The target was an antitoxin Xre/MbcA/ParS-like toxin-binding domain-containing protein from Croceicoccus pelagius.

Target sequence: MLSANVAIGIRQVTRNFLYSPAELTDRLDLHFNEATVLKLNKLKTRALLSSIVDDLRVIVGDRSVVNWIRASNPSFEGRSAIEVMLGDAHGVERVQRYVKAVAINPW

Starting nanobody, numbered sequentially: QVQLVESGGGLVQAGGSLRLSCAASGRNFKIVKMGWFRQAQGKEREFVATIIWNVGRTYYTNSVKGRFTISRDDATNTVYLQMNSLKPEDTAIYYCAALVLQGDVDTREWSLIDYWGQGTQVTVSS

Predicted starting complex, target first:
């Protein structure tokens, strides 16, 4: 087995594991320009965002995912997760790591 | 704004039990997680237990595993700490904490906010 890109490719075959760009746009309530900046057609970006959405659905429930992603967050210096994802180099990876940690860390 | 109201502290003999309660109240909020911390005299506040609200997943500090159980009642926004087999070393002020996702109805903005209770004394006599 070669790399994480091969594993991501396998997940594309199992549809419920990787959201389409349209599904990500809907679940994150992305504006057109936000979807463009995030480059939702890139496989790595789709995988990271799918992980974020799925973890947030578990942590706060489907209806609160949008509210969470846009909430000011002290762990992001008062910025929202969406601001970090749009503005920082590797911002989507940073948010993905943070959301994973919220699910498993005490405080 | 969210308020946390603790109850259930008191004096108990070693080997005894107490149940702490903490109710969250307010408007336009969703609990992300709640937990308990404690502070013994002369020591730093330390983590005791937490529960991830939506799924009920729990975490404990090692010294209380098997003796303490955290639980929640979603209908009343209340977290509980059942403390069994209490030891004098468990004597402390116990604080409820909550991480909430709170909305502002006027601005429609959301924030992640930590709230803390005022604490309840637990004293375990030998």
């Amino acid at each position: 087995m070669l790399s994480a890109n091969v594993a991501i490719g396998i997940r594309q075959v199992t549809r419920n594991f990787l959201y389409s760009p349209a599904e990500l746009t809907d679940r994150l309530d992305l504006h057109f320009n936000e979807a463009t900046v995030l480059k939702l057609n890139k496989l790595k970006t789709r995988a990271l965002l799918s992980s974020i959405v799925d973890d947030l659905r578990v942590i706060v429930g489907d209806r609160s995912v949008v509210n969470w992603i846009r909430a000011s967050n002290p762990s992001f210096e008062g910025r929202s997760a969406i601001e970090v994802m749009l503005g920082d180099a590797h911002g989507v990876e940073r948010v993905q790591r943070y959301v994973k940690a919220v699910a498993i860390n005490p405080w | 704004q969210v308020q946390l109201v603790e109850s259930g502290g008191g004096l108990v003999q070693a080997g005894g039990s107490l149940r702490l309660s903490c109710a969250a109240s307010g408007r336009n909020f969703k609990i992300v997680k709640m937990g308990w911390f404690r502070q013994a005299q002369g020591k730093e506040r330390e983590f005791v237990a937490t529960i991830i609200w939506n799924v009920g997943r729990t975490y404990y500090t090692n010294s209380v595993k098997g003796r303490f159980t955290i639980s929640r009642d979603d209908a009343t926004n209340t977290v509980y700490l059942q403390m069994n087999s209490l030891k004098p070393e468990d004597t402390a002020i116990y604080y409820c904490a909550a991480l909430v996702l709170q909305g502002d109805v006027d601005t429609r903005e959301w924030s992640l906010i930590d709230y803390w209770g005022q604490g309840t004394q637990v004293t375990v006599s030998s």

All structures and binding effects described here were predicted, and none was measured by experiment.

The first mutant changed the nanobody's asparagine 54 to serine and leucine 101 to valine, and computed binding went down sharply. Asn54 in CDR2 had hydrogen-bonded to the backbone of target Val58, while Leu101 in CDR3 had rested against target Asn67 and Trp68. Shorter side chains may have fallen short of these partners, but the mutant could not be placed reliably. The starting design remained the template.

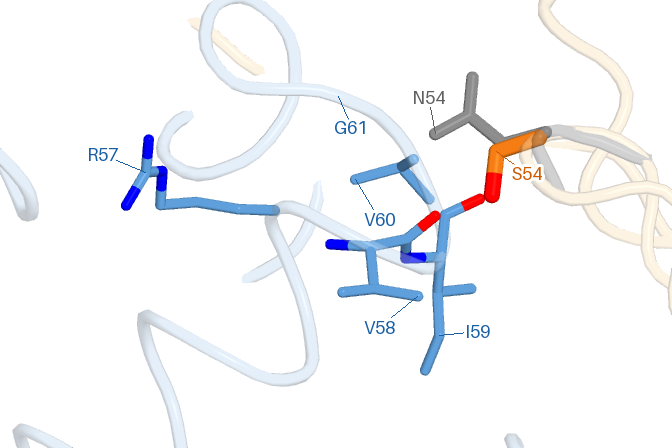
Asparagine 54 to serine near target Val58 and Ile59, with old side chains gray, new ones orange and target residues blue. In every panel, a dashed line is a polar contact in that particular model; some don't hold up in repeat predictions, and the text doesn't count them.

With leucine 99 to arginine and leucine 112 to proline, predicted affinity decreased greatly. These CDR3 leucines had covered target Trp107 and Trp68, respectively, and Leu112 had shared a backbone hydrogen bond with target Ser72. No dependable complex emerged, perhaps because arginine brought charge to a nonpolar contact and proline lacks a backbone NH.

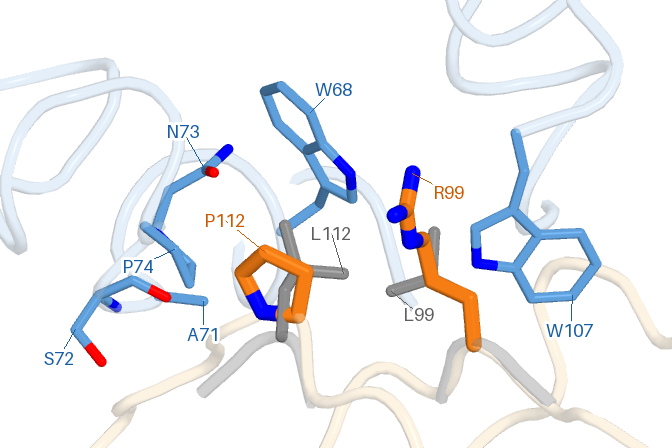
Leucine 112 to proline and leucine 99 to arginine, with target Trp68, Ser72 and Trp107.

A mutant combining tyrosine 59 to glutamine and glutamate 109 to glutamine came out ahead in the prediction. In CDR2, Tyr59 had hydrogen-bonded to the backbone of target Ala103; Gln59 bonded to that of Ile104 instead and touched Pro106. The flexible amide plausibly suited this exposed backbone, although position 109, which made no lasting contact in either form, could also have contributed. This mutant became the template.

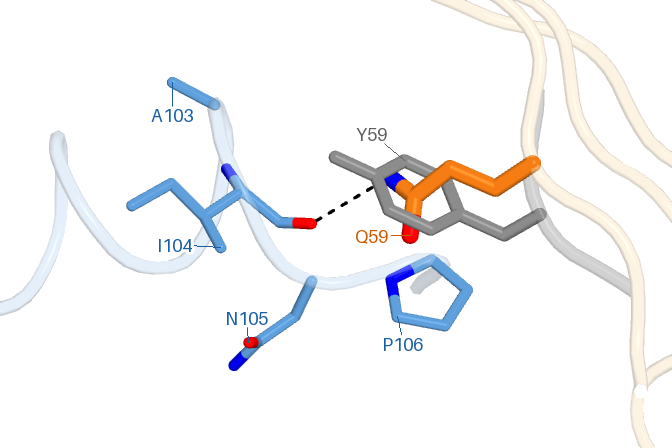
Tyrosine 59 to glutamine beside target Ala103, Ile104 and Pro106.

Isoleucine 52 to tyrosine, together with serine 111 to threonine, sent computed binding far down. Binder Ile52 had lain against target Ala103, and Ser111 had only grazed target Ala71 and Ser72. The larger ring may not have fitted, though no trustworthy structure was obtained to show this.

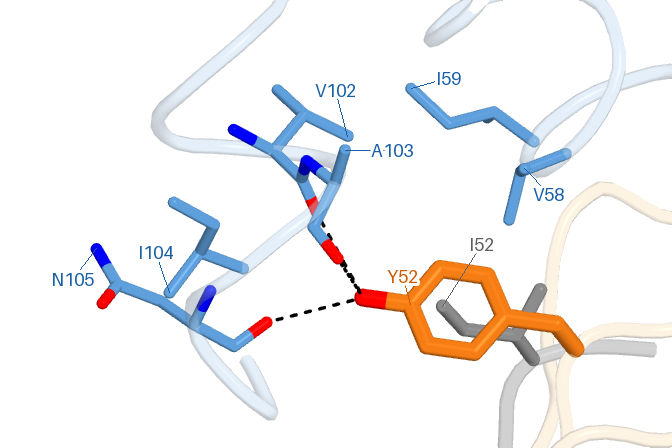
Isoleucine 52 to tyrosine near target Val58 and Ala103.

Predicted affinity decreased with threonine 50 to arginine and tryptophan 110 to valine. Binder Arg50 kept the threonine's contacts with target Pro106 and Trp107, but put a charge against their rings. Binder Val110 exchanged target Asn67 for Trp68 and retained the backbone bond to Ser72. The nanobody's Gln59 also lost its hydrogen bond, possibly disturbed by the arginine.

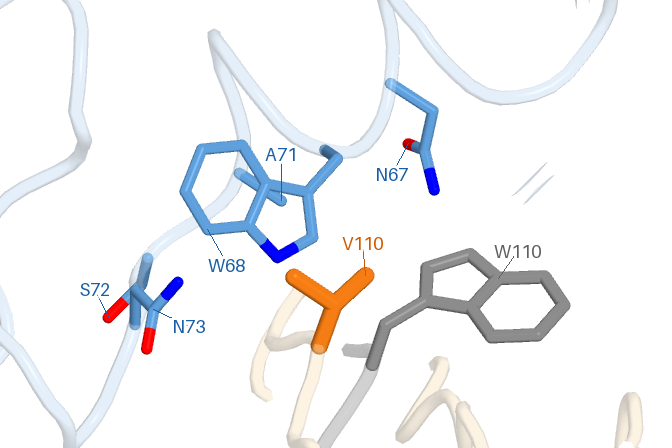
Tryptophan 110 to valine beside target Asn67, Trp68 and Ala71.

A mutant carrying lysine 30 to glycine, leucine 101 to glycine and aspartate 114 to asparagine came out far behind in the prediction. Lys30 in CDR1 had engaged target Val60 and Ser64, and Leu101 had met target Asn67 and Trp68. With both side chains gone the nanobody shifted, and Gly30 bonded to target Ser75. A new hydrogen bond from binder Asn114 to target Trp107 apparently did not compensate.

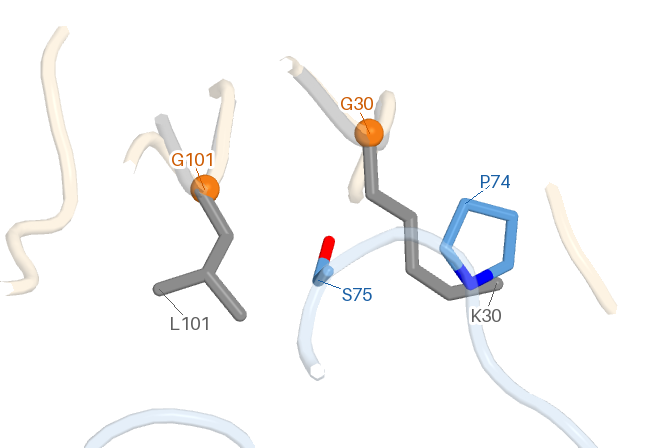
Lysine 30 to glycine and leucine 101 to glycine, with target Pro74 and Ser75.

Computed binding went down after lysine 30 to glutamate and arginine 57 to tyrosine. Binder Glu30 hydrogen-bonded to target Ser64 but gave up the lysine's hold on Val60. Tyr57 in CDR2 lost the arginine's bond to the backbone of target Ala103. Either loss, or the removal of positive charge, could have been responsible.

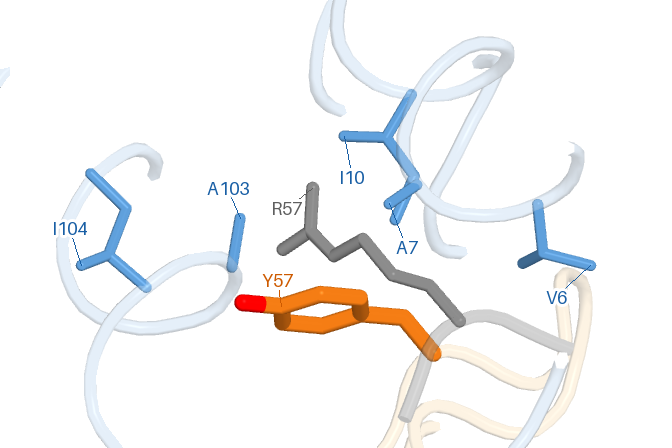
Arginine 57 to tyrosine near target Val6 and Ala103.

Valine 55 to phenylalanine plus alanine 97 to isoleucine also decreased predicted affinity. Binder position 55 still touched target Val58, and position 97 still touched target Trp107. The added bulk found no new partners and may have crowded the existing ones.

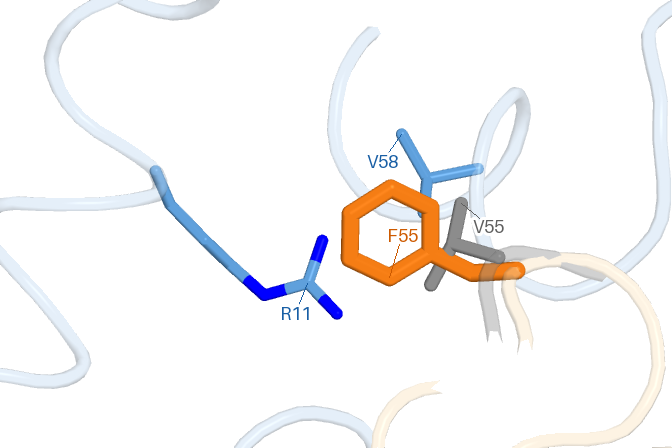
Valine 55 to phenylalanine near target Arg11 and Val58.

Methionine 34 to phenylalanine with arginine 57 to isoleucine left computed binding about level, and the template was retained. Position 34 in CDR1 only brushed target Trp107 in either form. Binder Ile57 lost the hydrogen bond to target Ala103, suggesting that this bond was dispensable.

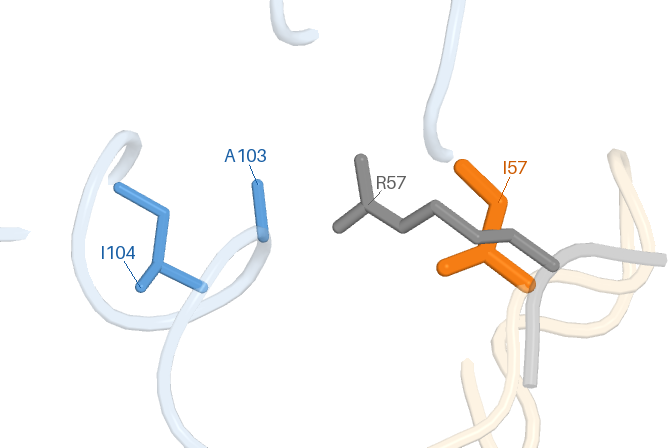
Arginine 57 to isoleucine beside target Ala103 and Ile104.

The combination of leucine 99 to proline, leucine 101 to tyrosine and serine 111 to lysine fell far behind in the prediction. The two leucines had contacted target Trp107 and the helix bearing Trp68. Proline may have distorted CDR3, or the larger residues may have clashed, but the modelled complex was too uncertain to tell.

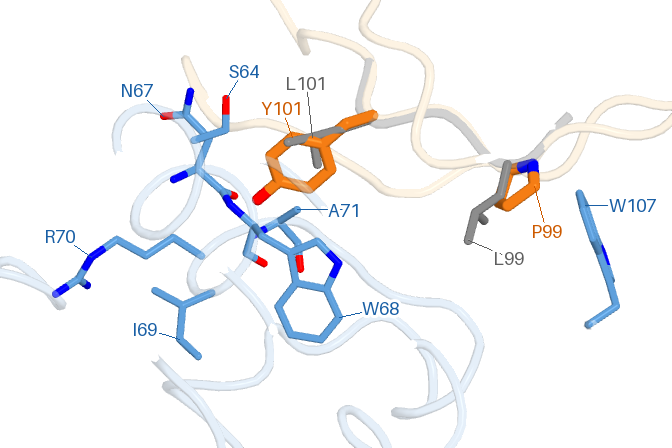
Leucine 101 to tyrosine and leucine 99 to proline, with target Asn67, Trp68 and Trp107.

When tryptophan 110 to valine was paired with leucine 112 to phenylalanine, predicted affinity increased. Binder Leu112 had touched target Trp68 and Asn73, whereas Phe112 reached into a hydrophobic cluster of target Ile59, Val60, Trp68, Tyr98 and Val102. Binder Val110 lay against target Trp68 and Ala71, keeping its backbone bond to Ser72. Burial of the phenyl ring probably helped, perhaps with the smaller valine making room. Both substitutions entered the template.

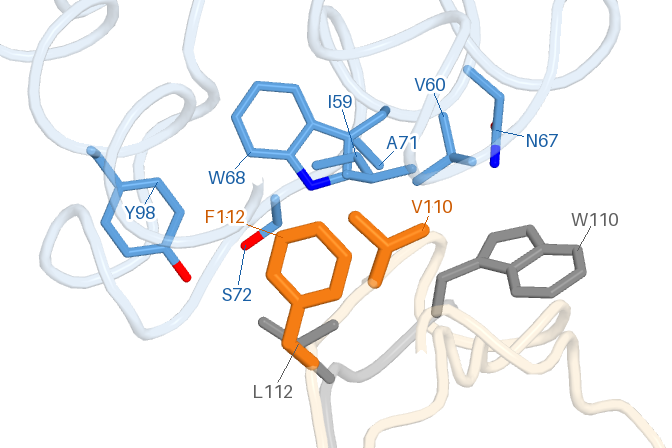
Leucine 112 to phenylalanine and tryptophan 110 to valine, with target Ile59, Val60, Trp68 and Tyr98.

Isoleucine 52 to leucine and leucine 99 to isoleucine together brought computed binding down. The two positions still touched target Val58 and Trp107, respectively. The contacts did not explain the decline, though altered branching may have worsened the fit.

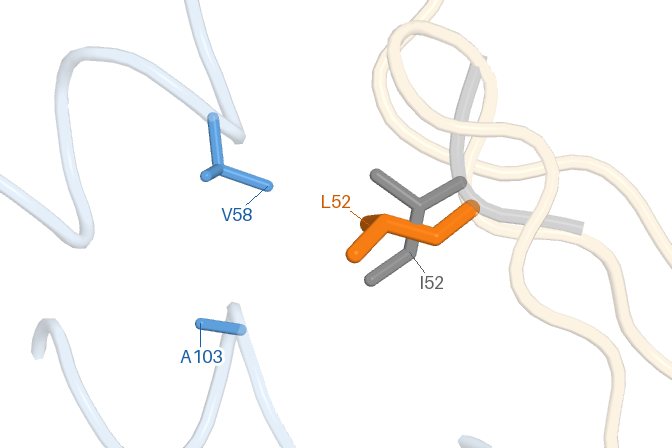
Isoleucine 52 to leucine near target Val58 and Ala103.

Predicted affinity decreased steeply with leucine 99 to lysine, valine 110 to tryptophan and phenylalanine 112 to isoleucine. Of the target's hydrophobic cluster, binder Ile112 reached only Trp68, and binder Trp110 lacked the backbone bond to target Ser72. Lys99 still met target Trp107, but the nanobody's Asp114 lost its hydrogen bond to that residue. Several anchors thus appeared to weaken at once.

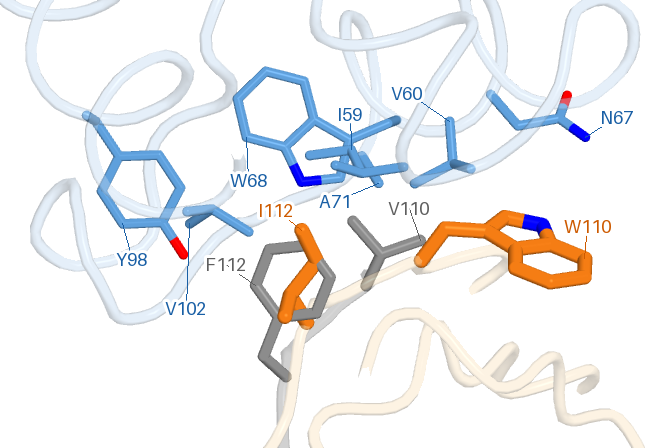
Phenylalanine 112 to isoleucine and valine 110 to tryptophan, with target Asn67, Trp68 and Tyr98.

Methionine 34 to arginine with valine 110 to alanine made little difference to computed binding and was not carried forward. Binder position 34 stayed marginal to target Trp107. Ala110 lost the valine's contacts with target Trp68 and Ala71 but kept the bond to Ser72, so the backbone seemed to matter more here than the side chain.

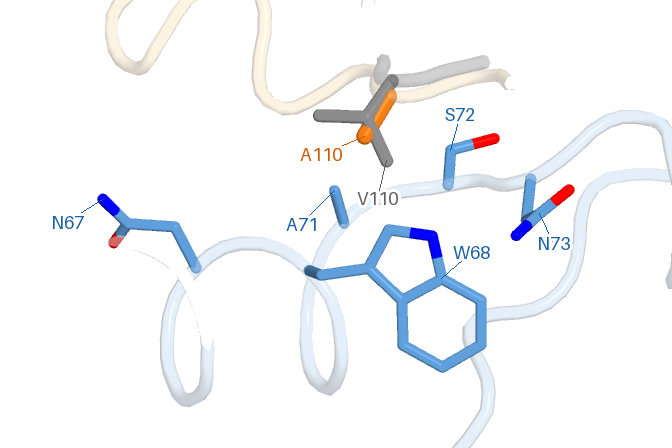
Valine 110 to alanine beside target Trp68, Ala71 and Ser72.

The mutant with alanine 97 to leucine and glutamine 109 to leucine came out behind in the prediction. Binder Gln109 had by now settled against target Ser72 and Pro74, and leucine abandoned both. Leu97 still touched target Trp107, but the hydrogen bonds from binder positions 110 and 114 disappeared. Bulk at 97 or lost polarity at 109 may have displaced CDR3.

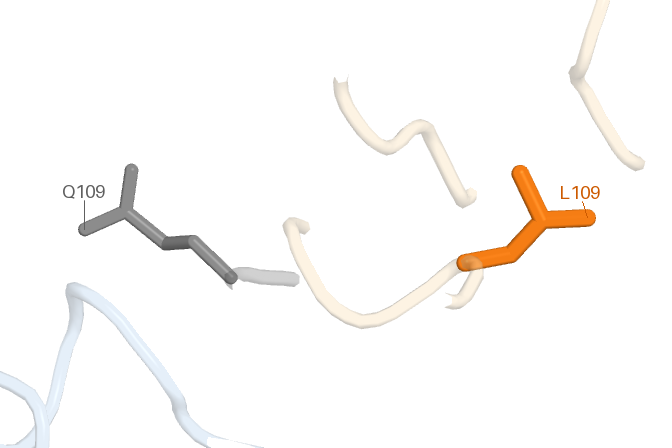
Glutamine 109 to leucine, with no target residue close enough to be drawn.

Computed binding dropped heavily with glutamine 59 to tyrosine, leucine 99 to arginine and phenylalanine 112 to leucine. The replaced residues had engaged target Ile104, Trp107 and the Trp68 cluster, respectively. No reliable arrangement was found, as in the earlier mutant containing Arg99, and the three effects could not be separated.

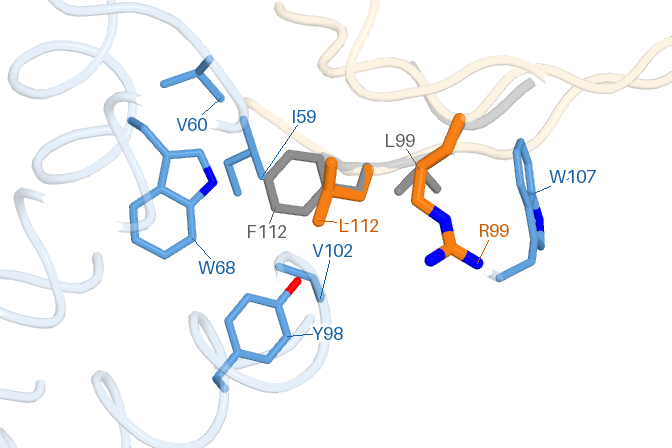
Phenylalanine 112 to leucine and leucine 99 to arginine, with target Trp68, Tyr98 and Trp107.

With leucine 99 to methionine, valine 105 to proline and arginine 108 to glycine, all in CDR3, computed binding went up. Met99 preserved the contact with target Trp107, and its flexible, uncharged side chain may have fitted the indole better. Binder positions 105 and 108 made little or no contact before or after, so any contribution was probably through loop shape or charge. All three joined the template.

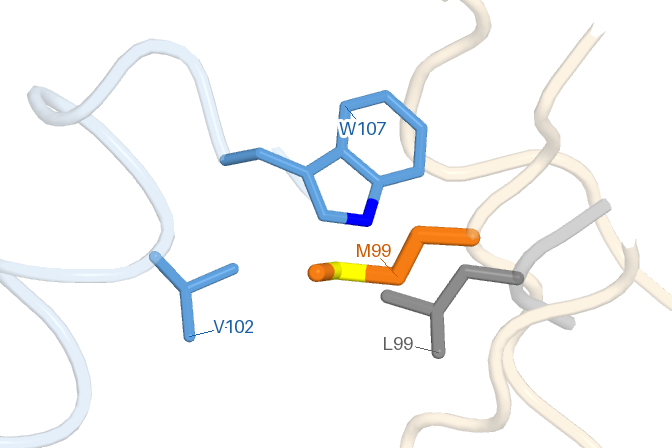
Leucine 99 to methionine near target Val102 and Trp107.

Threonine 50 to aspartate, isoleucine 52 to lysine and asparagine 54 to arginine decreased predicted affinity by a wide margin. Binder Asp50 largely withdrew from target Pro106 and Trp107, and Lys52 left target Val58 for Ile104. Arg54 lay along target Ile59 to Gly61 without the asparagine's backbone bond. This mostly nonpolar surface seemed poorly suited to a charged CDR2.

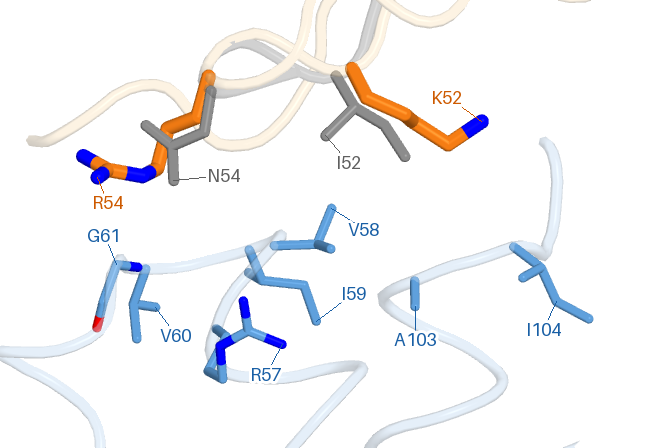
Asparagine 54 to arginine and isoleucine 52 to lysine, with target Val58, Ile59 and Ile104.

Methionine 34 to leucine with phenylalanine 112 to leucine finished far behind in the prediction. Binder Leu112 formed a backbone bond with target Ser72 but vacated the hydrophobic cluster. Because position 34 remained peripheral and had seemed tolerant of other substitutions, loss of the phenyl ring was the likelier cause.

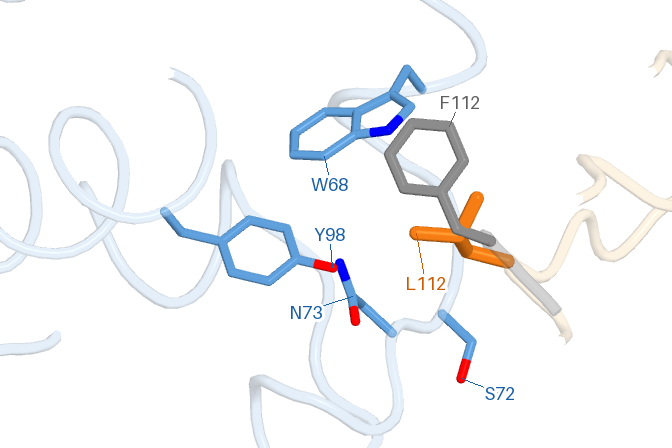
Phenylalanine 112 to leucine near target Trp68, Ser72 and Tyr98.

The best design carried Gln59, Met99, Pro105, Gly108, Gln109, Val110 and Phe112. Its interface was modelled with confidence, and its predicted affinity was far above that of the starting nanobody.

Final sequence: QVQLVESGGGLVQAGGSLRLSCAASGRNFKIVKMGWFRQAQGKEREFVATIIWNVGRTQYTNSVKGRFTISRDDATNTVYLQMNSLKPEDTAIYYCAAMVLQGDPDTGQVSFIDYWGQGTQVTVSS

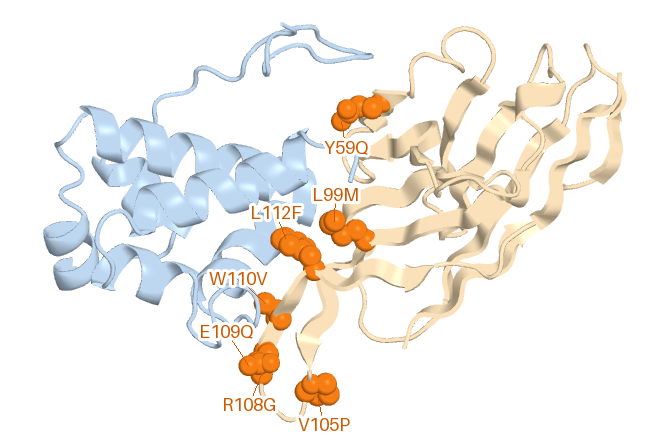
The final complex, with the target pale blue, the nanobody pale orange and side chains that differ from the start as orange spheres.

Overall, the predictions favored a binder that covered two hydrophobic sites. The target's cluster of Ile59, Val60, Trp68, Tyr98 and Val102 was best filled by phenylalanine at binder position 112, accompanied by a small residue at 110 that bonded through its backbone to target Ser72. Target Pro106 and Trp107 were enclosed by binder Phe37, Phe47, Thr50, Ala97 and Met99, with Asp114 hydrogen-bonding to the indole. Around these sites, the favored design placed binder Ile52 and Val55 against target Val58, and Lys30 and Leu101 against target Val60. It also used binder Lys33, Asn54 and Gln59 to bond to the target backbone, and Gln109 to bond to target Ser72.

The predictions disfavored mutants with charge at binder positions 50, 52 or 99, extra bulk at 97, proline at 99 or 112, or an aliphatic replacement for Phe112, whereas positions 34 and 57 appeared more permissive. Because every mutant combined substitutions, these preferences for individual positions remained inferences.